The target was DNA-directed RNA polymerase subunit Rpo5.

Target sequence: MKFPFFNLFKHYLVPVHEFATESEVQELEKKYSIFTYQLPKISAEDPAVQLLGAKVGDVLKIKRNSPTAGEFLVYRTVVP

Starting antibody Fv, numbered sequentially along each chain: VH: QVQLQESGPGLVKPSETLSLTCTVSGYSIIGRYAQNWIRQPFGKGLEWMGYINRFGNTKFNPSLKNRVTISRDTSKNQFSLKLSSVTAADTAVYYCARRGKLGDLEYWGQGTTVTVSS VL: DIQMTQSPSSLSASVGDRVTITCRASQDTEDYLNWYQQKPGKAPKLLIYYASALQSGVPSRFSGSGSGTDYTFTISSLQPEDIATYFCQQTGSTPLTFGGGTKLEIK

In silico complex, binder last:
């Protein structure tokens, strides 16, 4: 009998990646007086980027958890 | 289709103000990407003059010594350039352009020649 | 201001030759370095962005490489239609600045 090997990795934790909304992008640009391409970068080759279907220039919102600071958001711009 | 088109007088007298308008179709000038003016004296390199962003904020090349103003008319989807106190050194082809996704200049107008002469 | 030093200023090559143009930035551009082609009487056309990414619709004989302050643009096999002036441009900081250009001619 053969176990499906995918079941062993089904529940690993991966930070949630979402597209930033247009209003979130505008708030970032205004708050920090920046263009989106000046945000920290994430590669278009990143598996999370590929799974989401994000393209170069898209802004992603990444939900992170810290044992000490709790839940927080980081934003990244997809680059080649 | 994205199009930008420069318009304005081709001849400007010294000491006067050069004024150009870029008419945009195919995207909104209040969208994410900034609108830019670039110029090129004949046979020479390209000089970035400044931009206006979606919030109406502007930034200018310090080399132009505060002679530049960029403004927009969002109802007409147009943005404009004024360059004050012109001299013969301001004779050039003037381009409007939109920034692309990583700050590149992806879309350009065809350019308009402005000659400064008495 | 980031100054862009582009070399050579002019270049003659034969059809089929490999052509290389360089750009040196006075400060790190964080790969925000673009390459444009300009034919006489026309606006610049974007070829390469983010140091090495090929713009859609641009032939694969064009490429870019480099990082930090040193960047290279290459045409792997020169074609007659590649006669133009080529410019690098940084967008890592304002003012946006262009290299002085390289006028490419066919022998």
């Amino acid at each position: 009998m053969k176990f499906p090997f995918f079941n062993l990795f089904k529940h690993y934790l991966v930070p949630v990646h979402e597209f930033a909304t247009e209003s979130e992008v505008q708030e970032l640009e205004k708050k920090y007086s920046i263009f989106t391409y000046q945000l920290p970068k994430i590669s278009a080759e990143d598996p999370a980027v590929q799974l989401l279907g994000a393209k170069v220039g898209d802004v992603l919102k990444i939900k992170r958890n810290s044992p000490t600071a709790g839940e927080f958001l980081v934003y990244r711009t997809v680059v080649p | 289709q994205v199009q930008l088109q420069e318009s304005g007088p081709g001849l400007v007298k010294p000491s006067e103000t050069l004024s150009l308008t870029c008419t945009v179709s195919g995207y909104s000038i209040i969208g994410r990407y900034a609108q830019n003016w670039i110029r090129q004296p004949f046979g020479k390199g390209l000089e970035w003059m400044g931009y206006i962003n979606r919030f109406g904020n502007t930034k200018f090349n310090p080399s132009l010594k505060n002679r530049v103003t960029i403004s927009r008319d969002t109802s007409k989807n147009q943005f404009s350039l004024k360059l004050s106190s012109v001299t013969a050194a301001d004779t050039a082809v003037y381009y409007c352009a939109r920034r692309g996704k990583l700050g590149d200049l992806e879309y350009w107008g065809q350019g308009t020649t402005v000659t400064v002469s008495s | 201001d980031i100054q862009m030093t582009q070399s050579p200023s002019s270049l003659s090559a034969s059809v089929g030759d490999r052509v290389t143009i360089t750009c040196r930035a006075s400060q790190d551009t964080e790969d925000y370095l673009n390459w444009y082609q300009q034919k006489p009487g026309k606006a610049p056309k974007l070829l390469i962005y983010y140091a090495s990414a090929l713009q859609s619709g641009v032939p694969s004989r064009f490429s870019g490489s480099g990082s930090g302050t040193d960047y290279t643009f290459t045409i792997s096999s020169l074609q007659p239609e590649d006669i133009a002036t080529y410019f690098c441009q940084q967008t890592g900081s304002t003012p946006l600045t262009f290299g002085g250009g390289t006028k490419l001619e066919i022998k």

All structures and binding effects described here came from computation rather than experiment.

## Mutant 1

Heavy-chain L102P + light-chain T91V greatly reduced predicted binding. Heavy-chain Leu102 had rested against target Val56, Val79 and Pro80, while the backbone of light-chain Thr91 had hydrogen-bonded to target Tyr37. The mutant could not be placed reliably on the target. Proline may have distorted the loop while withdrawing a hydrophobic contact, but its effect was not isolated. The starting sequence remained the working design.

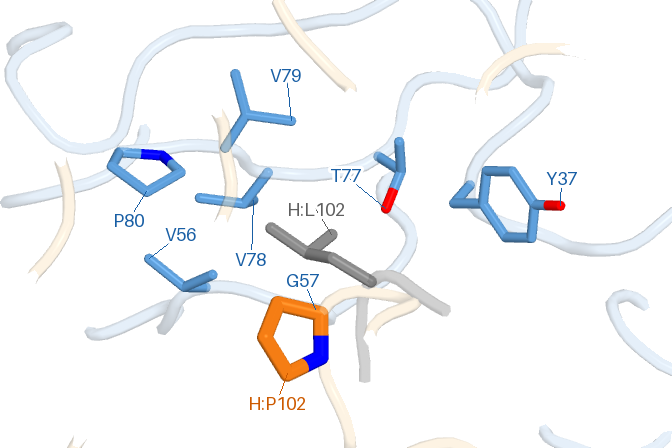
Heavy-chain L102P is shown near target Val56, Val79 and Pro80, with the old side chain gray, the new one orange and target residues blue. The close-ups each come from a single predicted structure, whose polar contacts are dashed; the text follows the consensus of the predictions, so the two can differ.

## Mutant 2

Heavy-chain K101D + light-chain Y32E was expected to give a weaker binder. Light-chain Tyr32 had packed against target Tyr37 and Lys41 and hydrogen-bonded to the Tyr37 backbone. Glutamate formed a salt bridge with Lys41 instead, and three other light-chain hydrogen bonds disappeared. Heavy-chain Asp101 settled against target Gly57. The new charge pair apparently did not make up for the lost network.

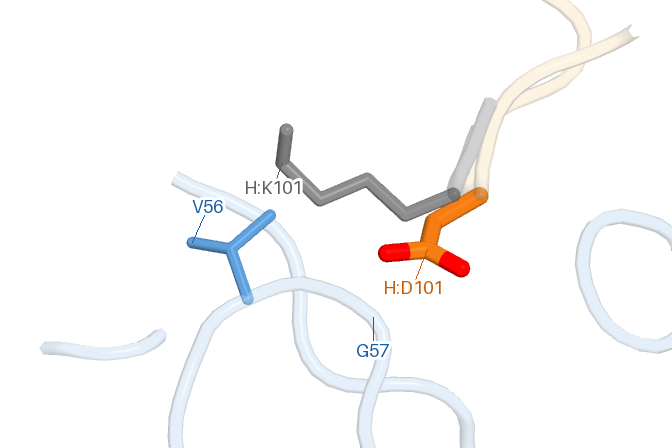
Heavy-chain K101D is shown beside target Val56 and Gly57.

## Mutant 3

With light-chain T29I + A53G + L96Y, predicted binding improved. Light-chain Leu96 had made no lasting contact, whereas the longer tyrosine offered a hydroxyl and hydrogen-bonded to target Tyr37, a plausible source of the gain. In the same chain, Gly53 largely let go of target Pro80, and position 29 stayed out of steady contact.

Elsewhere, light-chain Tyr32 gained a hydrogen bond to target Lys41, and light-chain Tyr49 met target Val56. Heavy-chain Arg99 and light-chain Glu30 lost hydrogen bonds, and heavy-chain Leu102 left Pro80. All three changes were carried into the working design.

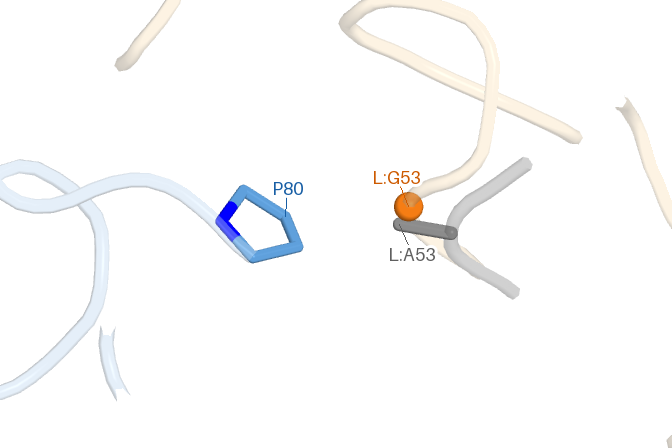
Light-chain A53G is shown beside target Pro80.

## Mutant 4

Heavy-chain Y51W + F55Y with light-chain Y32W sharply reduced predicted binding. Heavy-chain Trp51 still lay against target Phe35, and heavy-chain Tyr55 traded packing with target Gln26 for a hydrogen bond to Glu29. Light-chain Trp32 still touched target Tyr37 but lost the bond to its backbone and all contact with Lys41, suggesting that aromatic character alone could not replace tyrosine there.

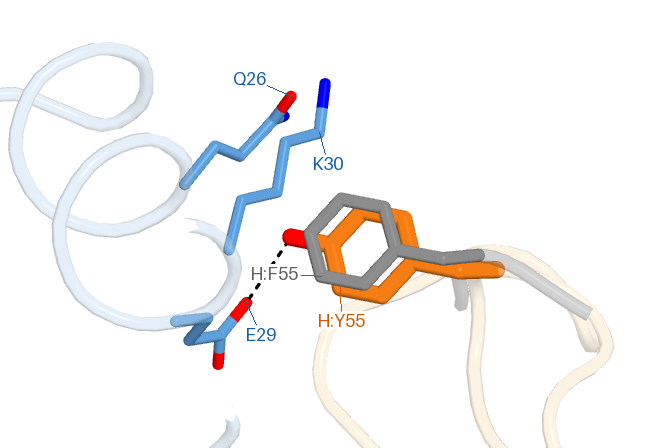
Heavy-chain F55Y appears with target Gln26, Glu29 and Lys30.

## Mutant 5

Heavy-chain R32A + F55H with light-chain T91H left predicted binding essentially unchanged. Removing heavy-chain Arg32 cost a salt bridge to target Glu22 and contact with Val25. However, heavy-chain His55 hydrogen-bonded to target Glu29, light-chain His91 and heavy-chain Arg99 added bonds to target Tyr37, and heavy-chain Lys101 paired with target Asp58. Gains and losses may have cancelled, and the changes were not kept.

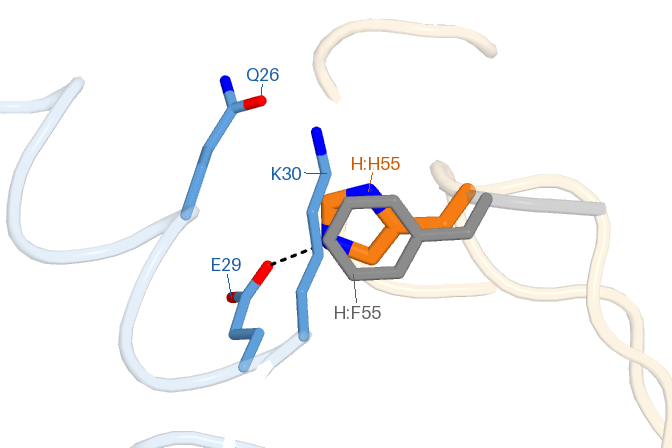
Heavy-chain F55H appears with target Gln26, Glu29 and Lys30.

## Mutant 6

The heavy-chain Y51I + N53L + R99K mutant was expected to be a much weaker binder. All three original side chains had contacted target Phe35, with Arg99 also reaching target Tyr37. No dependable model of the complex emerged. Isoleucine and leucine are hydrophobic, but the pocket around Phe35 probably depended on shape as well.

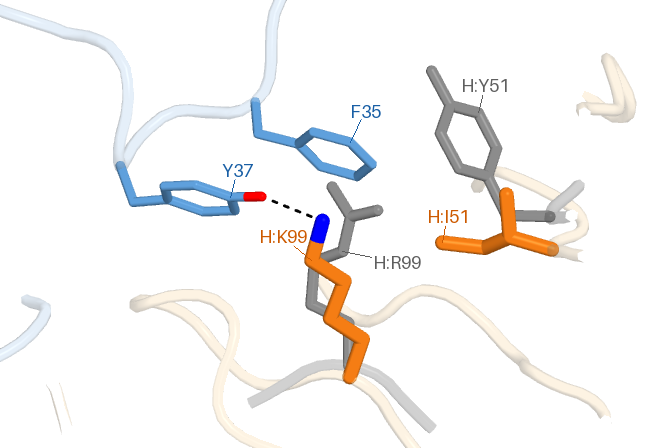
Heavy-chain R99K and Y51I are shown with target Phe35 and Tyr37.

## Mutant 7

After heavy-chain R54L + light-chain Y50W, predicted binding was greatly reduced. Heavy-chain Arg54 had formed salt bridges to Glu22 and Glu29 on a target helix, which uncharged leucine could not do. Light-chain Trp50 preserved contact with target Lys41 and Val79 and added Pro80. The missing charge was the likelier cause, although heavy-chain Phe55 and light-chain Thr91 each lost a contact too.

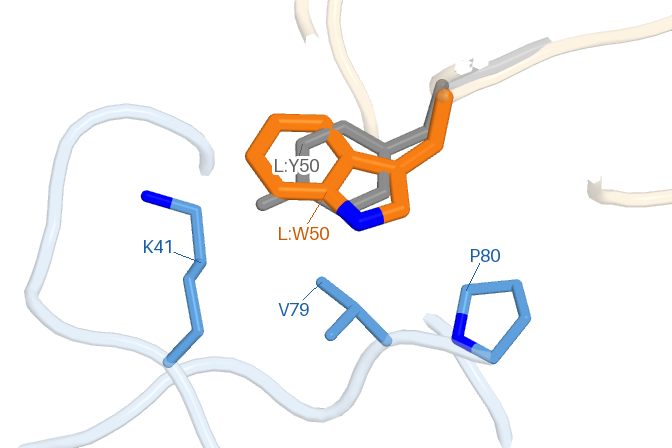
Light-chain Y50W is shown among target Lys41, Val79 and Pro80.

## Mutant 8

Heavy-chain R32G + R99E with light-chain Y96H reduced predicted binding. Glycine gave up the salt bridge to target Glu22, and glutamate only grazed target Phe35 and Tyr37, where arginine had packed. Light-chain positions 96 and 91 both lost their hydrogen bonds to Tyr37. Any of these losses could have contributed.

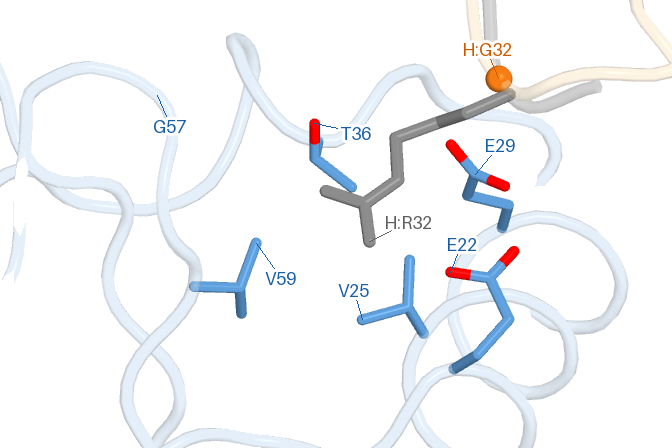
Heavy-chain R32G appears near target Glu22, Val25 and Glu29.

## Mutant 9

Combining heavy-chain L102Y with light-chain Y50H + T91G was expected to make a far weaker binder. Heavy-chain Leu102 and light-chain Tyr50 had shared target Val79, while also touching target Val56 and Lys41, respectively. The mutant's position on the target was uncertain, so disruption of this largely hydrophobic patch remained only a possible explanation.

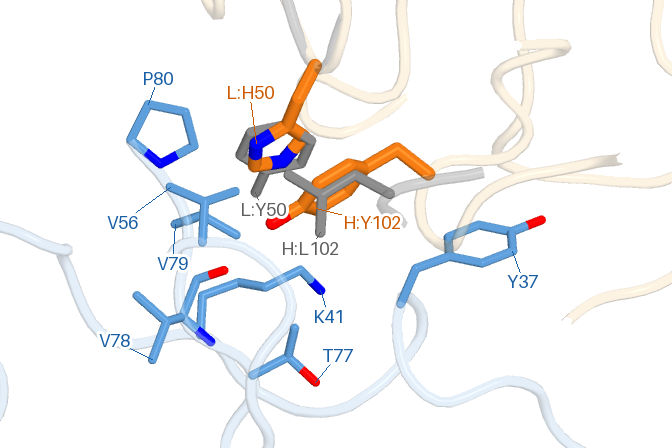
Heavy-chain L102Y and light-chain Y50H are overlaid on the working design's pose near target Lys41, Val56 and Val79.

## Mutant 10

Heavy-chain F55D + G103R with light-chain Y32K severely reduced predicted binding. Charged residues replaced the ring lying along target Gln26, Glu29 and Lys30, the ring against target Tyr37 and Lys41, and a glycine close to Tyr37. Repulsion from Glu29 and Lys41 was plausible, as was crowding, but no reliable bound structure was available to distinguish them.

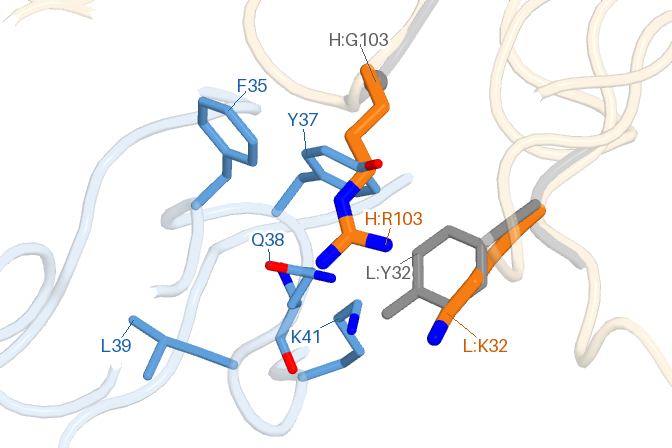
Light-chain Y32K and heavy-chain G103R are overlaid on the working design's pose near target Phe35, Tyr37 and Lys41.

## Mutant 11

For heavy-chain R99E + D104Y, predicted binding was much reduced. Heavy-chain Glu99 hydrogen-bonded to target Tyr37 but lost arginine's packing against that ring and Phe35. Heavy-chain position 104 had no stable contact before or after. Light-chain Thr91 also lost its bond to Tyr37, and light-chain Tyr50 left target Lys41. As in mutant 8, a short, acidic side chain seemed poorly suited to covering the two rings.

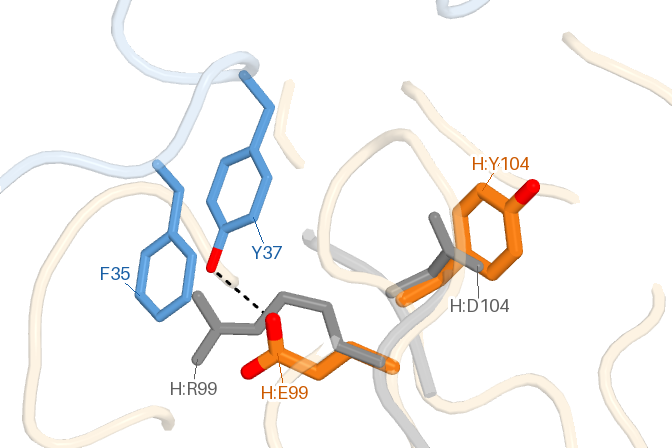
Heavy-chain R99E and D104Y are shown with target Phe35 and Tyr37.

## Mutant 12

Heavy-chain R32F + R99P was expected to yield a weaker binder. Phenylalanine touched target Thr36 in place of Glu22 and Val25, while proline no longer reached target Phe35 or Tyr37. A new salt bridge between light-chain Glu30 and target Lys41 apparently failed to compensate.

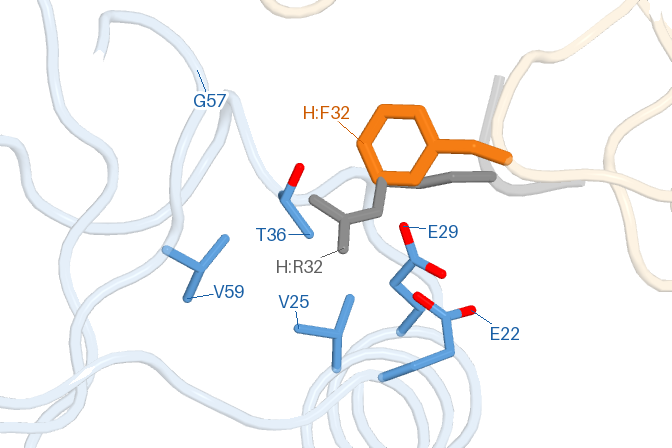
Heavy-chain R32F appears near target Glu22, Val25 and Thr36.

## Mutant 13

Heavy-chain R99M + light-chain T91N improved predicted binding. Methionine retained arginine's packing against target Phe35 and Tyr37, while light-chain Asn91 lost the backbone hydrogen bond and only brushed Tyr37. The contacts alone therefore did not explain the gain. One possibility was that methionine, long and flexible like arginine, covered the rings without the cost of partly burying a charge. Both changes entered the working design.

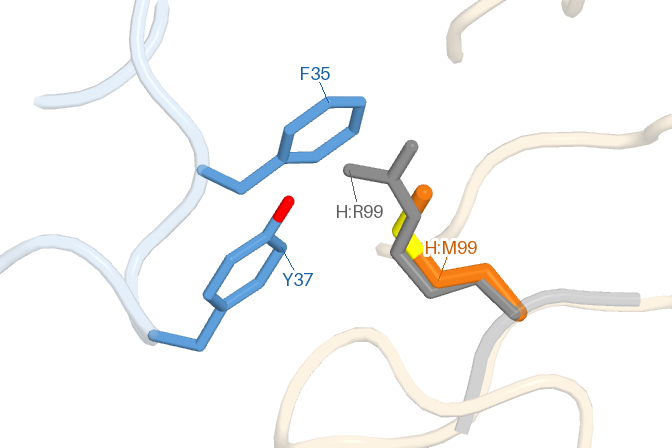
Heavy-chain R99M is shown with target Phe35 and Tyr37.

## Mutant 14

Heavy-chain R32F + G103N with light-chain Y49F greatly reduced predicted binding. The salt bridge to target Glu22 was again lost, while light-chain Phe49 preserved contact with target Val56 and Pro80. Heavy-chain Asn103 reached target Phe35 and Tyr37, but light-chain Tyr96 lost its hydrogen bond and heavy-chain Leu102 left Val56. Filling the space beside glycine may have displaced useful neighbors.

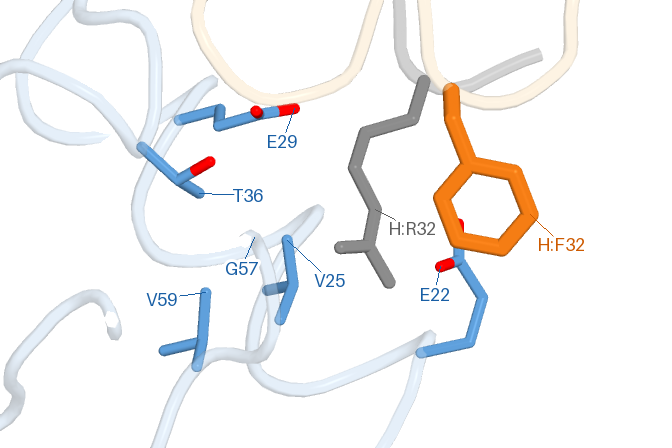
Heavy-chain R32F appears near target Glu22, Val25 and Glu29.

## Mutant 15

The heavy-chain G100S + light-chain N91T mutant was expected to be a much weaker binder. Restoring threonine recovered its backbone hydrogen bond to target Tyr37, yet heavy-chain Leu102 lost its packing against target Tyr37 and Val79. Heavy-chain position 100 made no steady contact in either form, so serine may have acted by reshaping the loop. Its effect could not be separated from the reversion.

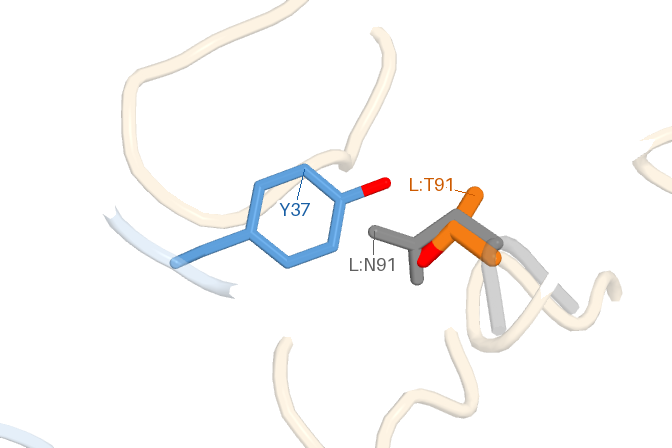
Light-chain N91T is shown beside target Tyr37.

## Mutant 16

With heavy-chain G103S + light-chain N91Y, predicted binding was reduced. Light-chain Tyr91 packed against target Tyr37 and bonded to it through its own backbone, and heavy-chain Leu102 gained contact with target Gly57. Heavy-chain Ser103 lost only a glancing contact with Tyr37. These contacts did not account for the decline, although the loop may have needed glycine's flexibility.

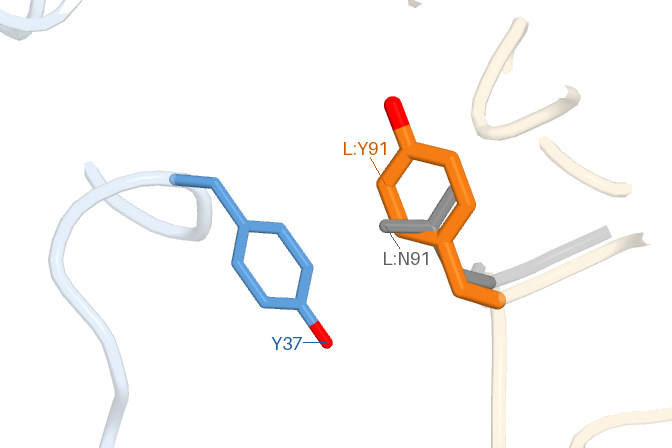
Light-chain N91Y is shown beside target Tyr37.

## Mutant 17

Heavy-chain L102Y + light-chain Y32H reduced predicted binding. Heavy-chain Tyr102 added hydrogen bonds to the backbone of target Gly57 and Val78 but left target Tyr37. Light-chain His32 still touched Tyr37, without tyrosine's bond to its backbone or its hold on target Lys41. Those losses presumably outweighed the new bonds.

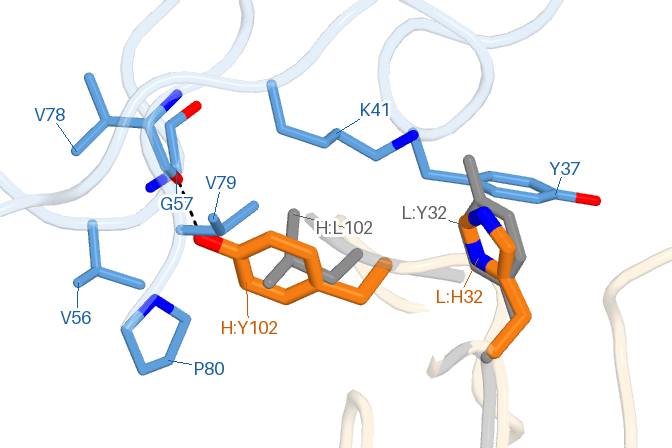
Heavy-chain L102Y and light-chain Y32H appear with target Tyr37, Lys41, Gly57 and Val78.

## The final design

Mutant 13 was the best overall, with a confidently modelled interface and predicted binding greatly improved over the start. It carried heavy-chain R99M and light-chain T29I + A53G + T91N + L96Y.

Final sequence: VH: QVQLQESGPGLVKPSETLSLTCTVSGYSIIGRYAQNWIRQPFGKGLEWMGYINRFGNTKFNPSLKNRVTISRDTSKNQFSLKLSSVTAADTAVYYCARMGKLGDLEYWGQGTTVTVSS VL: DIQMTQSPSSLSASVGDRVTITCRASQDIEDYLNWYQQKPGKAPKLLIYYASGLQSGVPSRFSGSGSGTDYTFTISSLQPEDIATYFCQQNGSTPYTFGGGTKLEIK

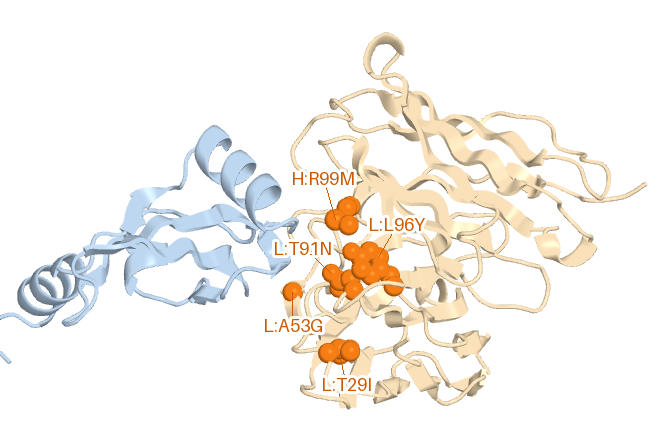
The final complex is shown with the target pale blue, the binder pale orange and side chains that differ from the start as orange spheres.

The predictions favored a close, largely uncharged fit around target Phe35 and Tyr37. Heavy-chain Ala34, Tyr51 and Asn53 surrounded Phe35, and the flexible, nonpolar heavy-chain Met99 touched both rings. Tyrosines at light-chain positions 32 and 96 hydrogen-bonded to Tyr37, with the former also holding target Lys41.

At the target helix bearing Glu22 and Glu29, the favored partners were heavy-chain Arg54 and Arg32 with a ring at heavy-chain position 55, although Arg32 was dispensable in one combination. The hydrophobic patch of target Val56, Val79 and Pro80 was covered by heavy-chain Leu102 and the rings of light-chain Tyr49 and Tyr50.

The predictions disfavored mutants that replaced light-chain Tyr32 or heavy-chain Arg54 or Leu102, put glutamate or proline at heavy-chain position 99, or added side chains to heavy-chain Gly100 or Gly103. Because changes always came in groups, each of these preferences remained an inference. Extra hydrogen bonds and salt bridges seldom improved predicted binding when existing packing was lost along the way.